# Shaping a minibinder against a prevent-host-death family protein

The target, a prevent-host-death family protein from Stackebrandtia albiflava: MIPAVTVNFSELVNKNRSTLALLDDNPGIRLHRRDGEDLVLTTVERYETHLATVSDAHRFLIALTRMKAWRKDVLEEVLPSVYPWVRFLPEPERAEFAAELADLAEAADSIGNQSALPTLVAAWRHTAEIHADPVLHRVLNREYGDDFGEVPEPGAPEAAG

The starting binder, 63 residues long: MSDFFDFDSPEGLESMQRIYEILLKEREEMKKEGVDPDDAEALEEALELAKRIIEQMKKMLKQ

The two are predicted to dock like this:
């Protein structure tokens, strides 16, 4: 993603040289505004290179989905390398994500609808974040063992014998 | 934090390079077993695009 650093818009107005110098070490700057949506500040060349790379990534995904004999283990290695959060999705949801990616990428290429893909990816990332609940992760990392698998459900207290 | 592929980080570049190597291995396996022409075409297109993406990412990281 382009913006790795956030500054207030007023810093650009009041300290333009030092603010613009941040582009030397960052591909883009998120500009926070009190009374509006955040903005992204970058150069035209970086913006155009980013767009070209996103376009090539969409075409890359389409090419992968055209393979009839696509091996399951290739898909299982490629998706998590592109979207690290995919590892938190259960297998049926990973397959659904891949299928939706293929359908959307093909449609976007033919119609030119490039904004729908980031939206789809964001929705699946949010789903993956739910599966990666830190509470569940902490329970699984216990050193003692996993005989403590029974966690009380909300609203369903255990009856004491 | 990031919703999608990180095109301007060293970690993103490493991931794309790993993907490229996986696809190269797949191409070698397809050559050994004989190939469906449609799959071979799709894989070659994917390899060409991955190489372009890697080059573009290296360019962005030099900035």
């Amino acid at each position: 993603m382009i913006p790795a650093v956030t500054v207030n818009f007023s810093e650009l107005v009041n300290k333009n040289r030092s603010t613009l110098a941040l582009l030397d070490d960052n591909p883009g700057i998120r500009l926070h505004r009190r009374d509006g949506e955040d903005l992204v500040l970058t150069t035209v060349e970086r913006y155009e290179t980013h767009l070209a790379t996103v376009s090539d990534a969409h075409r890359f995904l389409i090419a992968l989905t055209r393979m009839k004999a696509w091996r399951k283990d290739v898909l299982e290695e490629v998706l998590p390398s592109v979207y690290p959060w995919v590892r938190f999705l259960p297998e049926p949801e990973r397959a659904e994500f891949a299928a939706e990616l293929a359908d959307l990428a093909e449609a976007a290429d033919s119609i030119g609808n490039q904004s729908a893909l980031p939206t789809l990816v964001a929705a699946w990332r949010h789903t993956a974040e739910i599966h990666a609940d830190p509470v569940l992760h902490r329970v699984l990392n216990r050193e003692y063992g996993d005989d403590f698998g029974e966690v009380p459900e909300p609203g369903a207290p255990e009856a004491a014998g | 934090m990031s919703d999608f592929f990180d095109f301007d980080s060293p970690e993103g570049l490493e991931s794309m390079q790993r993907i490229y190597e996986i696809l190269l291995k797949e191409r070698e396996e397809m050559k050994k077993e004989g190939v469906d022409p449609d799959d071979a075409e799709a894989l070659e297109e994917a390899l060409e695009l991955a190489k372009r993406i890697i080059e573009q990412m290296k360019k962005m990281l030099k900035q």

The binder lays two helices and its N-terminal loop across a mostly helical site. Target Phe60 sits in the middle, with Thr53 and Asp56 to one side, a loop around Met67 to the other, and Val82 and Tyr83 near the binder's N-terminus. All structures and outcomes here are computed, with no experimental confirmation.

Each variant is built on the running best, initially the starting binder, and compared with it. Mutations are always in the binder, while residues with three-letter names belong to the target unless assigned to the binder.

1. Does a variant with D38E, D39N, E41K and K59E bind less well in the model than the running best? In the binder's second helix, positions 38 and 41 have no stable contacts, 39 touches Met67 and hydrogen-bonds to the Lys68 and Ala69 backbone, and 59 pairs with Glu45. Yes, it is predicted to bind less well. Position 38 gains a salt bridge to Lys68, but 39 keeps only its Lys68 hydrogen bond and 59 loses its partner. Those losses probably outweigh the gain.

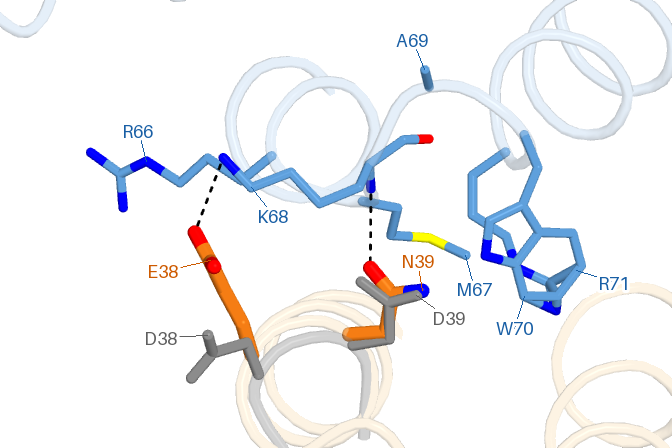
D39N and D38E near target Lys68 and Ala69, with old side chains gray, new ones orange and target residues blue. These views use one predicted model apiece and draw its polar contacts as dashes; the discussion ignores those that don't recur across predictions.

2. Do S15K, D39H and Q56E weaken binding? Position 15 grazes Ser81, 39 holds the Met67 loop, and 56 hydrogen-bonds to Thr53 and Asp56. No, predicted binding looks unaffected, so the running best stays. Positions 39 and 56 lose their hydrogen bonds, but the histidine lies against Met67 and Trp70 and the lysine against Ser81, which may compensate.

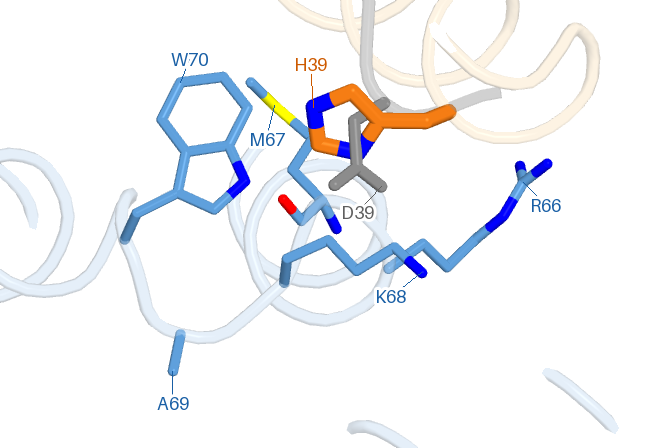
D39H beside target Met67 and Trp70.

3. If the binder carried L23A, E26Q, D38M and Q56W, would binding get stronger? In the first helix, 23 rests on Phe60 and Leu64, while 26 pairs with Arg71 and touches Val74. Position 38 is free, and 56 bonds to Thr53 and Asp56. No, predicted binding weakens drastically, and the model cannot place the binder reliably. Shrinking the leucine may hollow out the hydrophobic center, though any of these mutations could contribute.

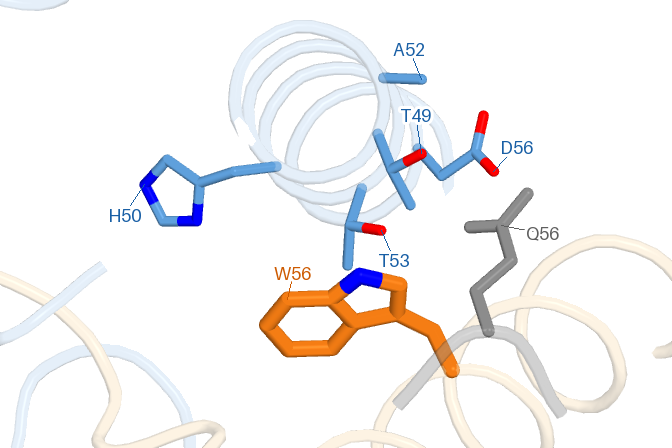
Q56W near target Thr53 and Asp56.

4. Do S2D, F7L, I22M and E26L weaken or strengthen binding? Position 2 brushes Trp85 and Arg125, 7 covers Thr53, Val54 and Ala57, 22 touches Glu77, and 26 pairs with Arg71. They strengthen it in the prediction, making this the running best. Position 7 trades Ala57 for His50, and 22 stays on Glu77. The leucine at 26 settles on Met67 and Trp70, where nonpolar packing may be worth more than the former salt bridge.

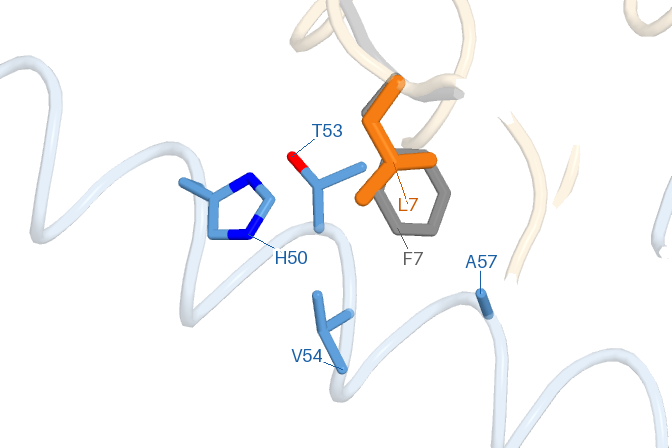
F7L among target His50, Thr53, Val54 and Ala57.

5. If D8M, L26M and Q63H were made, would binding suffer? Position 8 skims Met1 and Ile2, 26 covers Met67 and Trp70, and 63 hydrogen-bonds to Arg46. No, it is expected to hold steady, and the running best is retained. The binder shifts: 8 reaches Thr53 and 26 meets Trp70 and Val74, while 63 loses its hydrogen bond and 4 several contacts. Gains and losses seem to cancel.

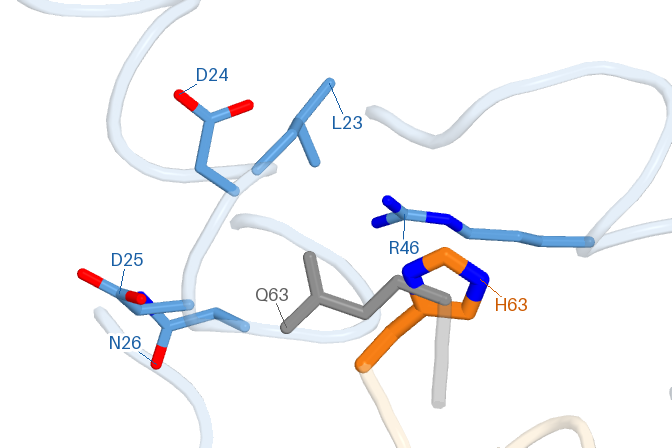
Q63H near target Asp24 and Arg46.

6. What do D2S, L7F, M22I and Q56R do to affinity? Position 2 is barely engaged, 7 lies on His50, Thr53 and Val54, 22 on Glu77, and 56 bonds to Thr53 and Asp56. Predicted affinity hardly moves, so nothing is carried forward. The arginine forms a salt bridge with Asp56, while 59 loses its own with Glu45. Since the other mutations restore starting residues, E26L may explain the earlier gain, unless the arginine masks a loss.

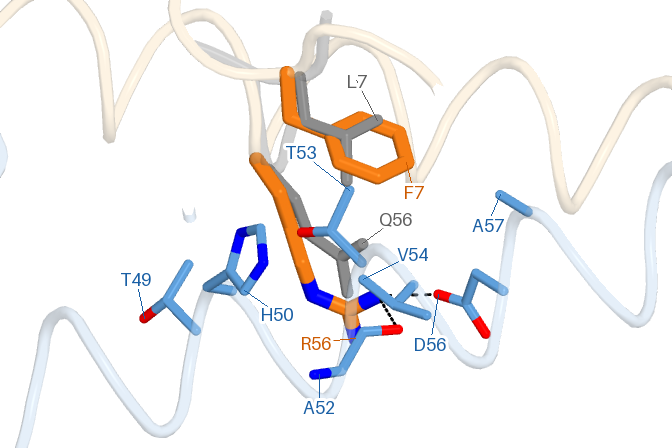
Q56R and L7F along target Thr53, Asp56 and Ala57.

7. Does the S15Y, A42M, L49R variant bind less well than the running best? Position 15 grazes Ser81, 42 touches Arg66, and 49 spans Asp56, Arg59 and Phe60. Yes, less well according to the model. The tyrosine hydrogen-bonds to Tyr83 and the methionine meets Met67, but 49 keeps only Phe60. The binder shifts, and 4 leaves Ala57, His58 and Tyr83. The tyrosine may displace it, and arginine may be unwelcome beside Arg59.

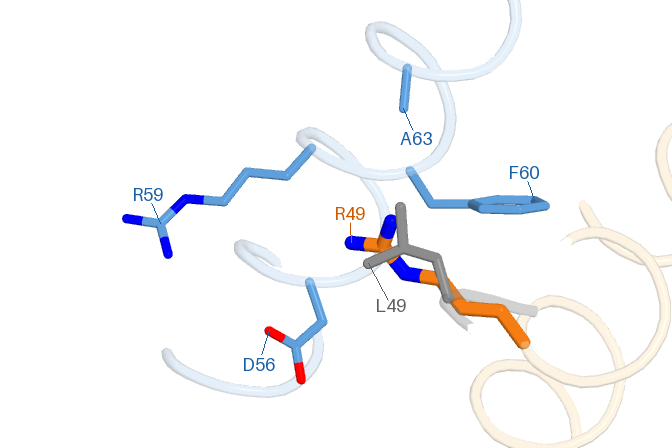
L49R beside target Asp56, Arg59 and Phe60.

8. Do D8H, E33I and I53V weaken binding? Position 8 skims the target's N-terminus, 33 brushes Trp70, and 53 sits on Asp56, Ala57 and Phe60. No, they strengthen predicted binding and join the running best. The histidine packs against Ile2 and Pro3 and hydrogen-bonds to His50, while the isoleucine covers Trp70. These additions plausibly outweigh the shorter valine's loss of Phe60.

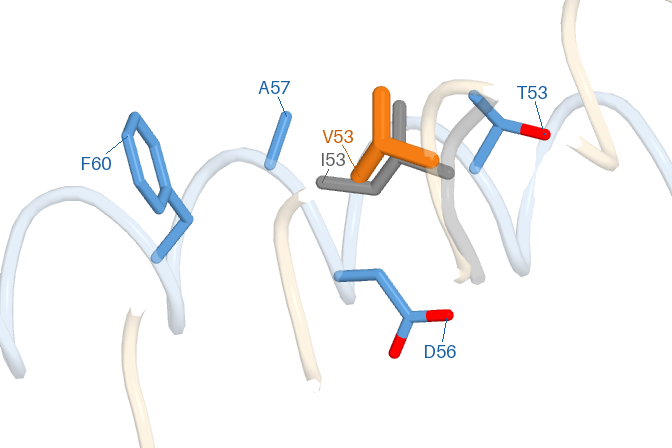
I53V facing target Asp56, Ala57 and Phe60.

9. Would E29R, V35A, L43V and V53M make binding stronger? Position 29 now has no stable partner, 35 grazes Trp70, 43 touches Met67, and 53 meets Asp56 and Ala57. Yes, modelled binding gets stronger, and this becomes the running best. The arginine lies against Trp70, the methionine reaches Phe60, and 35 and 43 keep their neighbors. Fuller coverage of the aromatic rings is a likely reason, though no mutation is tested alone.

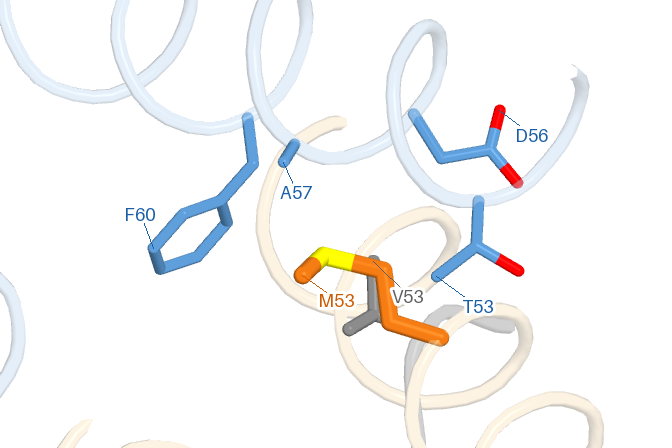
V53M facing target Asp56, Ala57 and Phe60.

10. Do M1Q, F5H, A35E and L49Y weaken or strengthen binding? Position 1 rests on His58 and Pro118, 5 packs and pairs backbones with Val82, 35 grazes Trp70, and 49 spans Asp56, Arg59 and Phe60. They weaken it greatly in the prediction, leaving no trustworthy arrangement. More polar side chains at 1 and 5 may loosen the N-terminal loop, and tyrosine may crowd position 49.

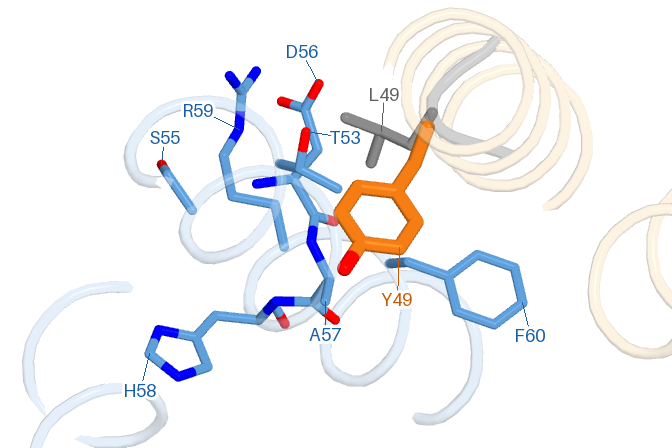
L49Y overlaid on the earlier pose, near target Arg59 and Phe60.

11. With F4Y, L23Y, M53K and Q63D, would binding suffer? Position 4 nestles among Ala57, Leu61, Val82 and Tyr83, both 23 and 53 touch Phe60, and 63 leans on Arg46. Yes, predicted binding suffers badly, and the binder's placement becomes uncertain. Burying hydroxyls and a charge against largely nonpolar surfaces is probably costly.

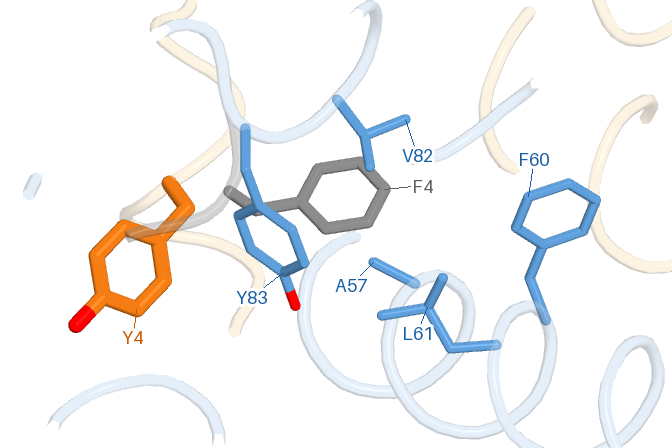
F4Y overlaid on the earlier pose, among target Ala57, Leu61, Val82 and Tyr83.

12. What do F4Y, M16Q, L49W and Q63N do to affinity? Position 4 fills the Leu61 pocket, 16 and 49 flank Phe60, and 63 touches Arg46. They lower predicted affinity sharply, again without a dependable complex. The recurrence of F4Y makes it a suspect, but polarity at 16 or bulk at 49 could also be responsible.

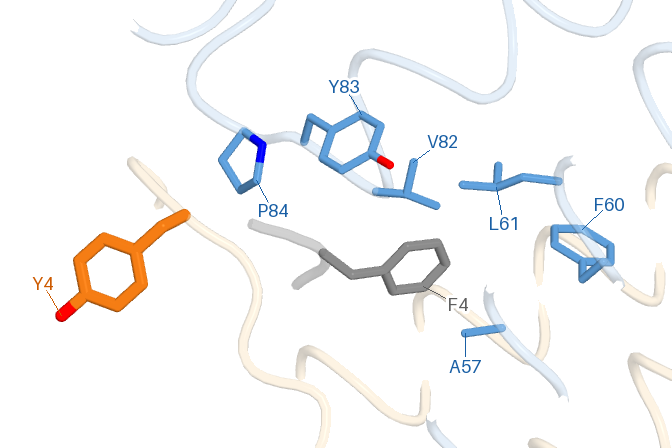
F4Y overlaid on the earlier pose, near target Phe60, Leu61 and Tyr83.

13. Does the D3F, F4L, L26W, A42G variant bind less well? Position 3 touches Tyr83 and Val121 and pairs with Arg125, 4 fills its pocket, 26 rests on Trp70, and 42 meets Arg66 and Met67. Yes, computed binding is weaker. The tryptophan spreads widely, from Met67 to Val78, but 3, 4 and 42 nearly disengage and 5 loses its backbone bond to Val82. Broad new packing apparently cannot replace those anchors.

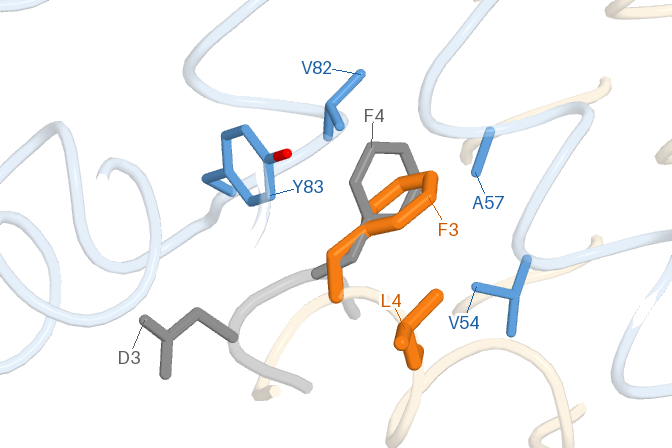
F4L and D3F near target Val54, Val82 and Tyr83, with the old binder overlaid on the new pose.

14. Do M1I, D39A, A50V and Q56I weaken binding? Position 1 lies on His58 and Pro118, 39 bonds to the Lys68 and Ala69 backbone, 50 faces Phe60, and 56 touches Thr49 and Thr53. Yes, severely in the model, which finds no convincing placement. Alanine cannot make those side-chain hydrogen bonds, and valine may be too large against Phe60, but the cause is unresolved.

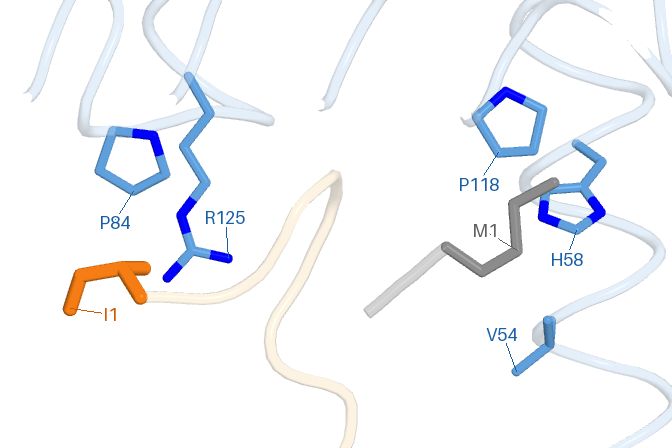
M1I overlaid on the earlier pose, near target His58 and Pro118.

15. Would D3L, S15T, M30L and M60F strengthen binding? Position 3 pairs with Arg125, 15 grazes Ser81, 30 covers Met67 and Trp70, and 60 lies on Thr49, His50 and Thr53. No, predicted binding falls steeply instead. The threonine packs on Ser81 and the phenylalanine reaches Pro27 and Arg46, but 30 leaves Met67. Position 3 loses its salt bridge and 8 its hydrogen bond, suggesting a loosened N-terminal loop.

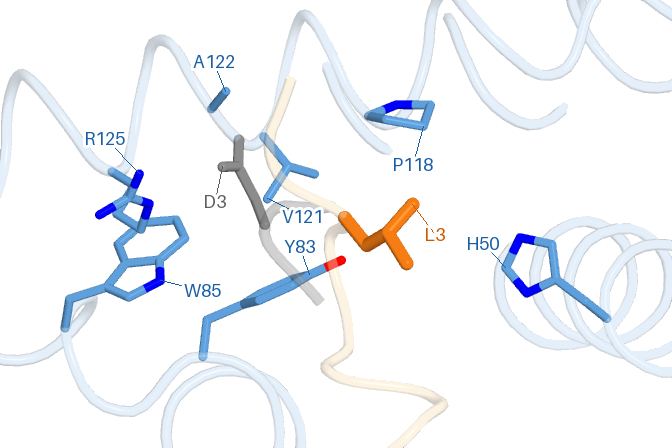
D3L near target Tyr83, Val121 and Arg125.

16. Do M1V, F4M, M53W and Q56L weaken or strengthen binding? Position 1 touches His58 and Pro118, 4 fills its pocket, 53 spans Asp56, Ala57 and Phe60, and 56 meets Thr49 and Thr53. They weaken modelled binding greatly. Position 1 moves to Val54, 4 loses Leu61, and 8 loses its His50 bond. The leucine stays on Thr53, while the tryptophan extends to Val82, perhaps crowding the binder's loop.

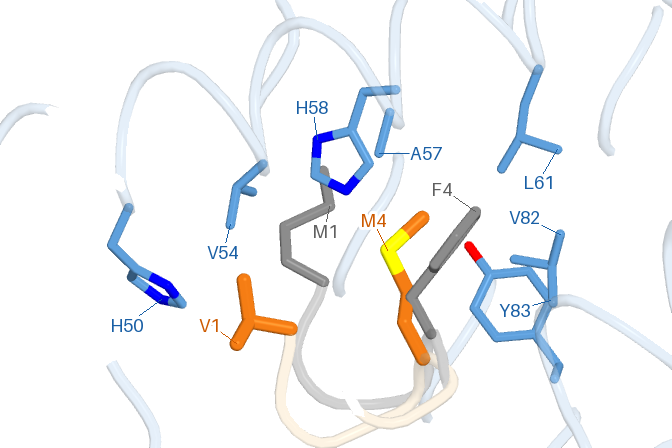
F4M and M1V near target Val54, His58 and Leu61.

17. If L23I, L26A, A46P and K59D were made, would binding suffer? Position 23 rests on Phe60 and Leu64, 26 on Trp70 and 46 on Phe60, while 59 pairs with Glu45. Yes, it is predicted to suffer heavily. The isoleucine and proline gain neighbors, including Met67, but the Glu45 salt bridge and the Val82 backbone bond disappear. Proline within a helix may also distort it.

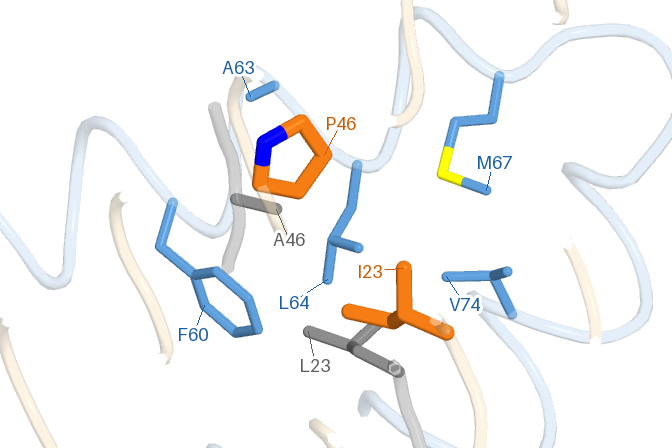
L23I and A46P around target Phe60, Leu64 and Met67.

18. What do L7F, A42N, E44K and Q56R do to affinity? Position 7 touches Thr53 and Val54, 42 meets Arg66 and Met67, 44 is free, and 56 rests on Thr49 and Thr53. They lower predicted affinity. The phenylalanine adds Ala57 and the arginine pairs with Asp56, but 42 loses Met67, 4 loses Leu61 and 16 loses Phe60. L7F and Q56R appeared together earlier without net harm, so A42N, E44K or the changed background may matter.

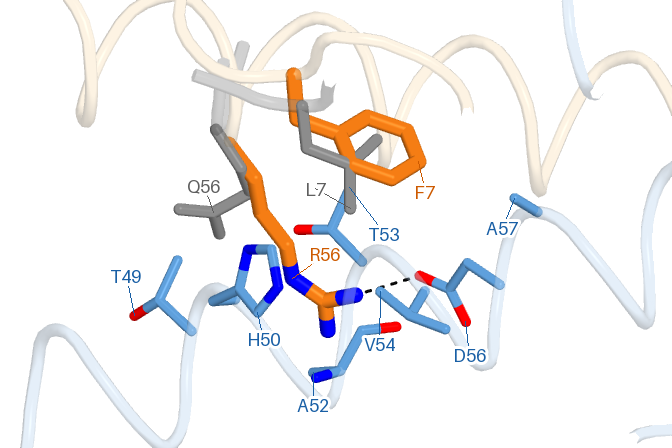
Q56R and L7F beside target Thr53, Asp56 and Ala57.

The best design overall is variant 9, which accumulates S2D, F7L, D8H, I22M, E26L, E29R, E33I, V35A, L43V and I53M. It is predicted to bind far better than the start, with a confidently modelled interface.

Its sequence: MDDFFDLHSPEGLESMQRIYEMLLKLRERMKKIGADPDDAEAVEEALELAKRMIEQMKKMLKQ

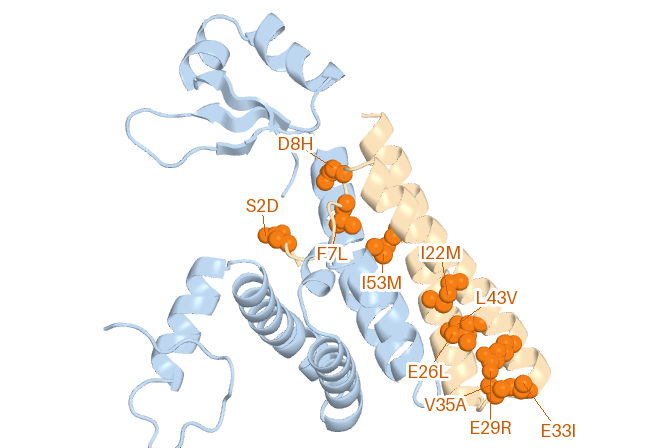
The final complex, with the target pale blue, the binder pale orange and side chains that differ from the start as orange spheres.

Because mutations always come in groups, preferences at single positions remain inferences. The predictions favor a hydrophobic ring around target Phe60: methionine at binder positions 16 and 53, isoleucine at 19, leucine at 23 and 49, and small alanines at 46 and 50. They also favor covering target Trp70 and Met67, with leucine or methionine at 26, methionine at 30, isoleucine at 33 and arginine at 29.

In the binder's N-terminal loop, the favored arrangement has methionine at 1, phenylalanine at 4 in the Leu61 pocket, phenylalanine at 5 on Val82, and histidine at 8 bonding to His50. At the edges, it keeps aspartate at 3 for Arg125, lysine at 59 for Glu45, and aspartate at 39 for the loop backbone, although histidine at 39 appears tolerable.

The predictions argue against polar or oversized residues around Phe60, replacing the phenylalanine at 4, removing the salt bridges at 3 and 59, and putting proline within the second helix. Extra contacts seem to be of little help when they come at the expense of these anchors.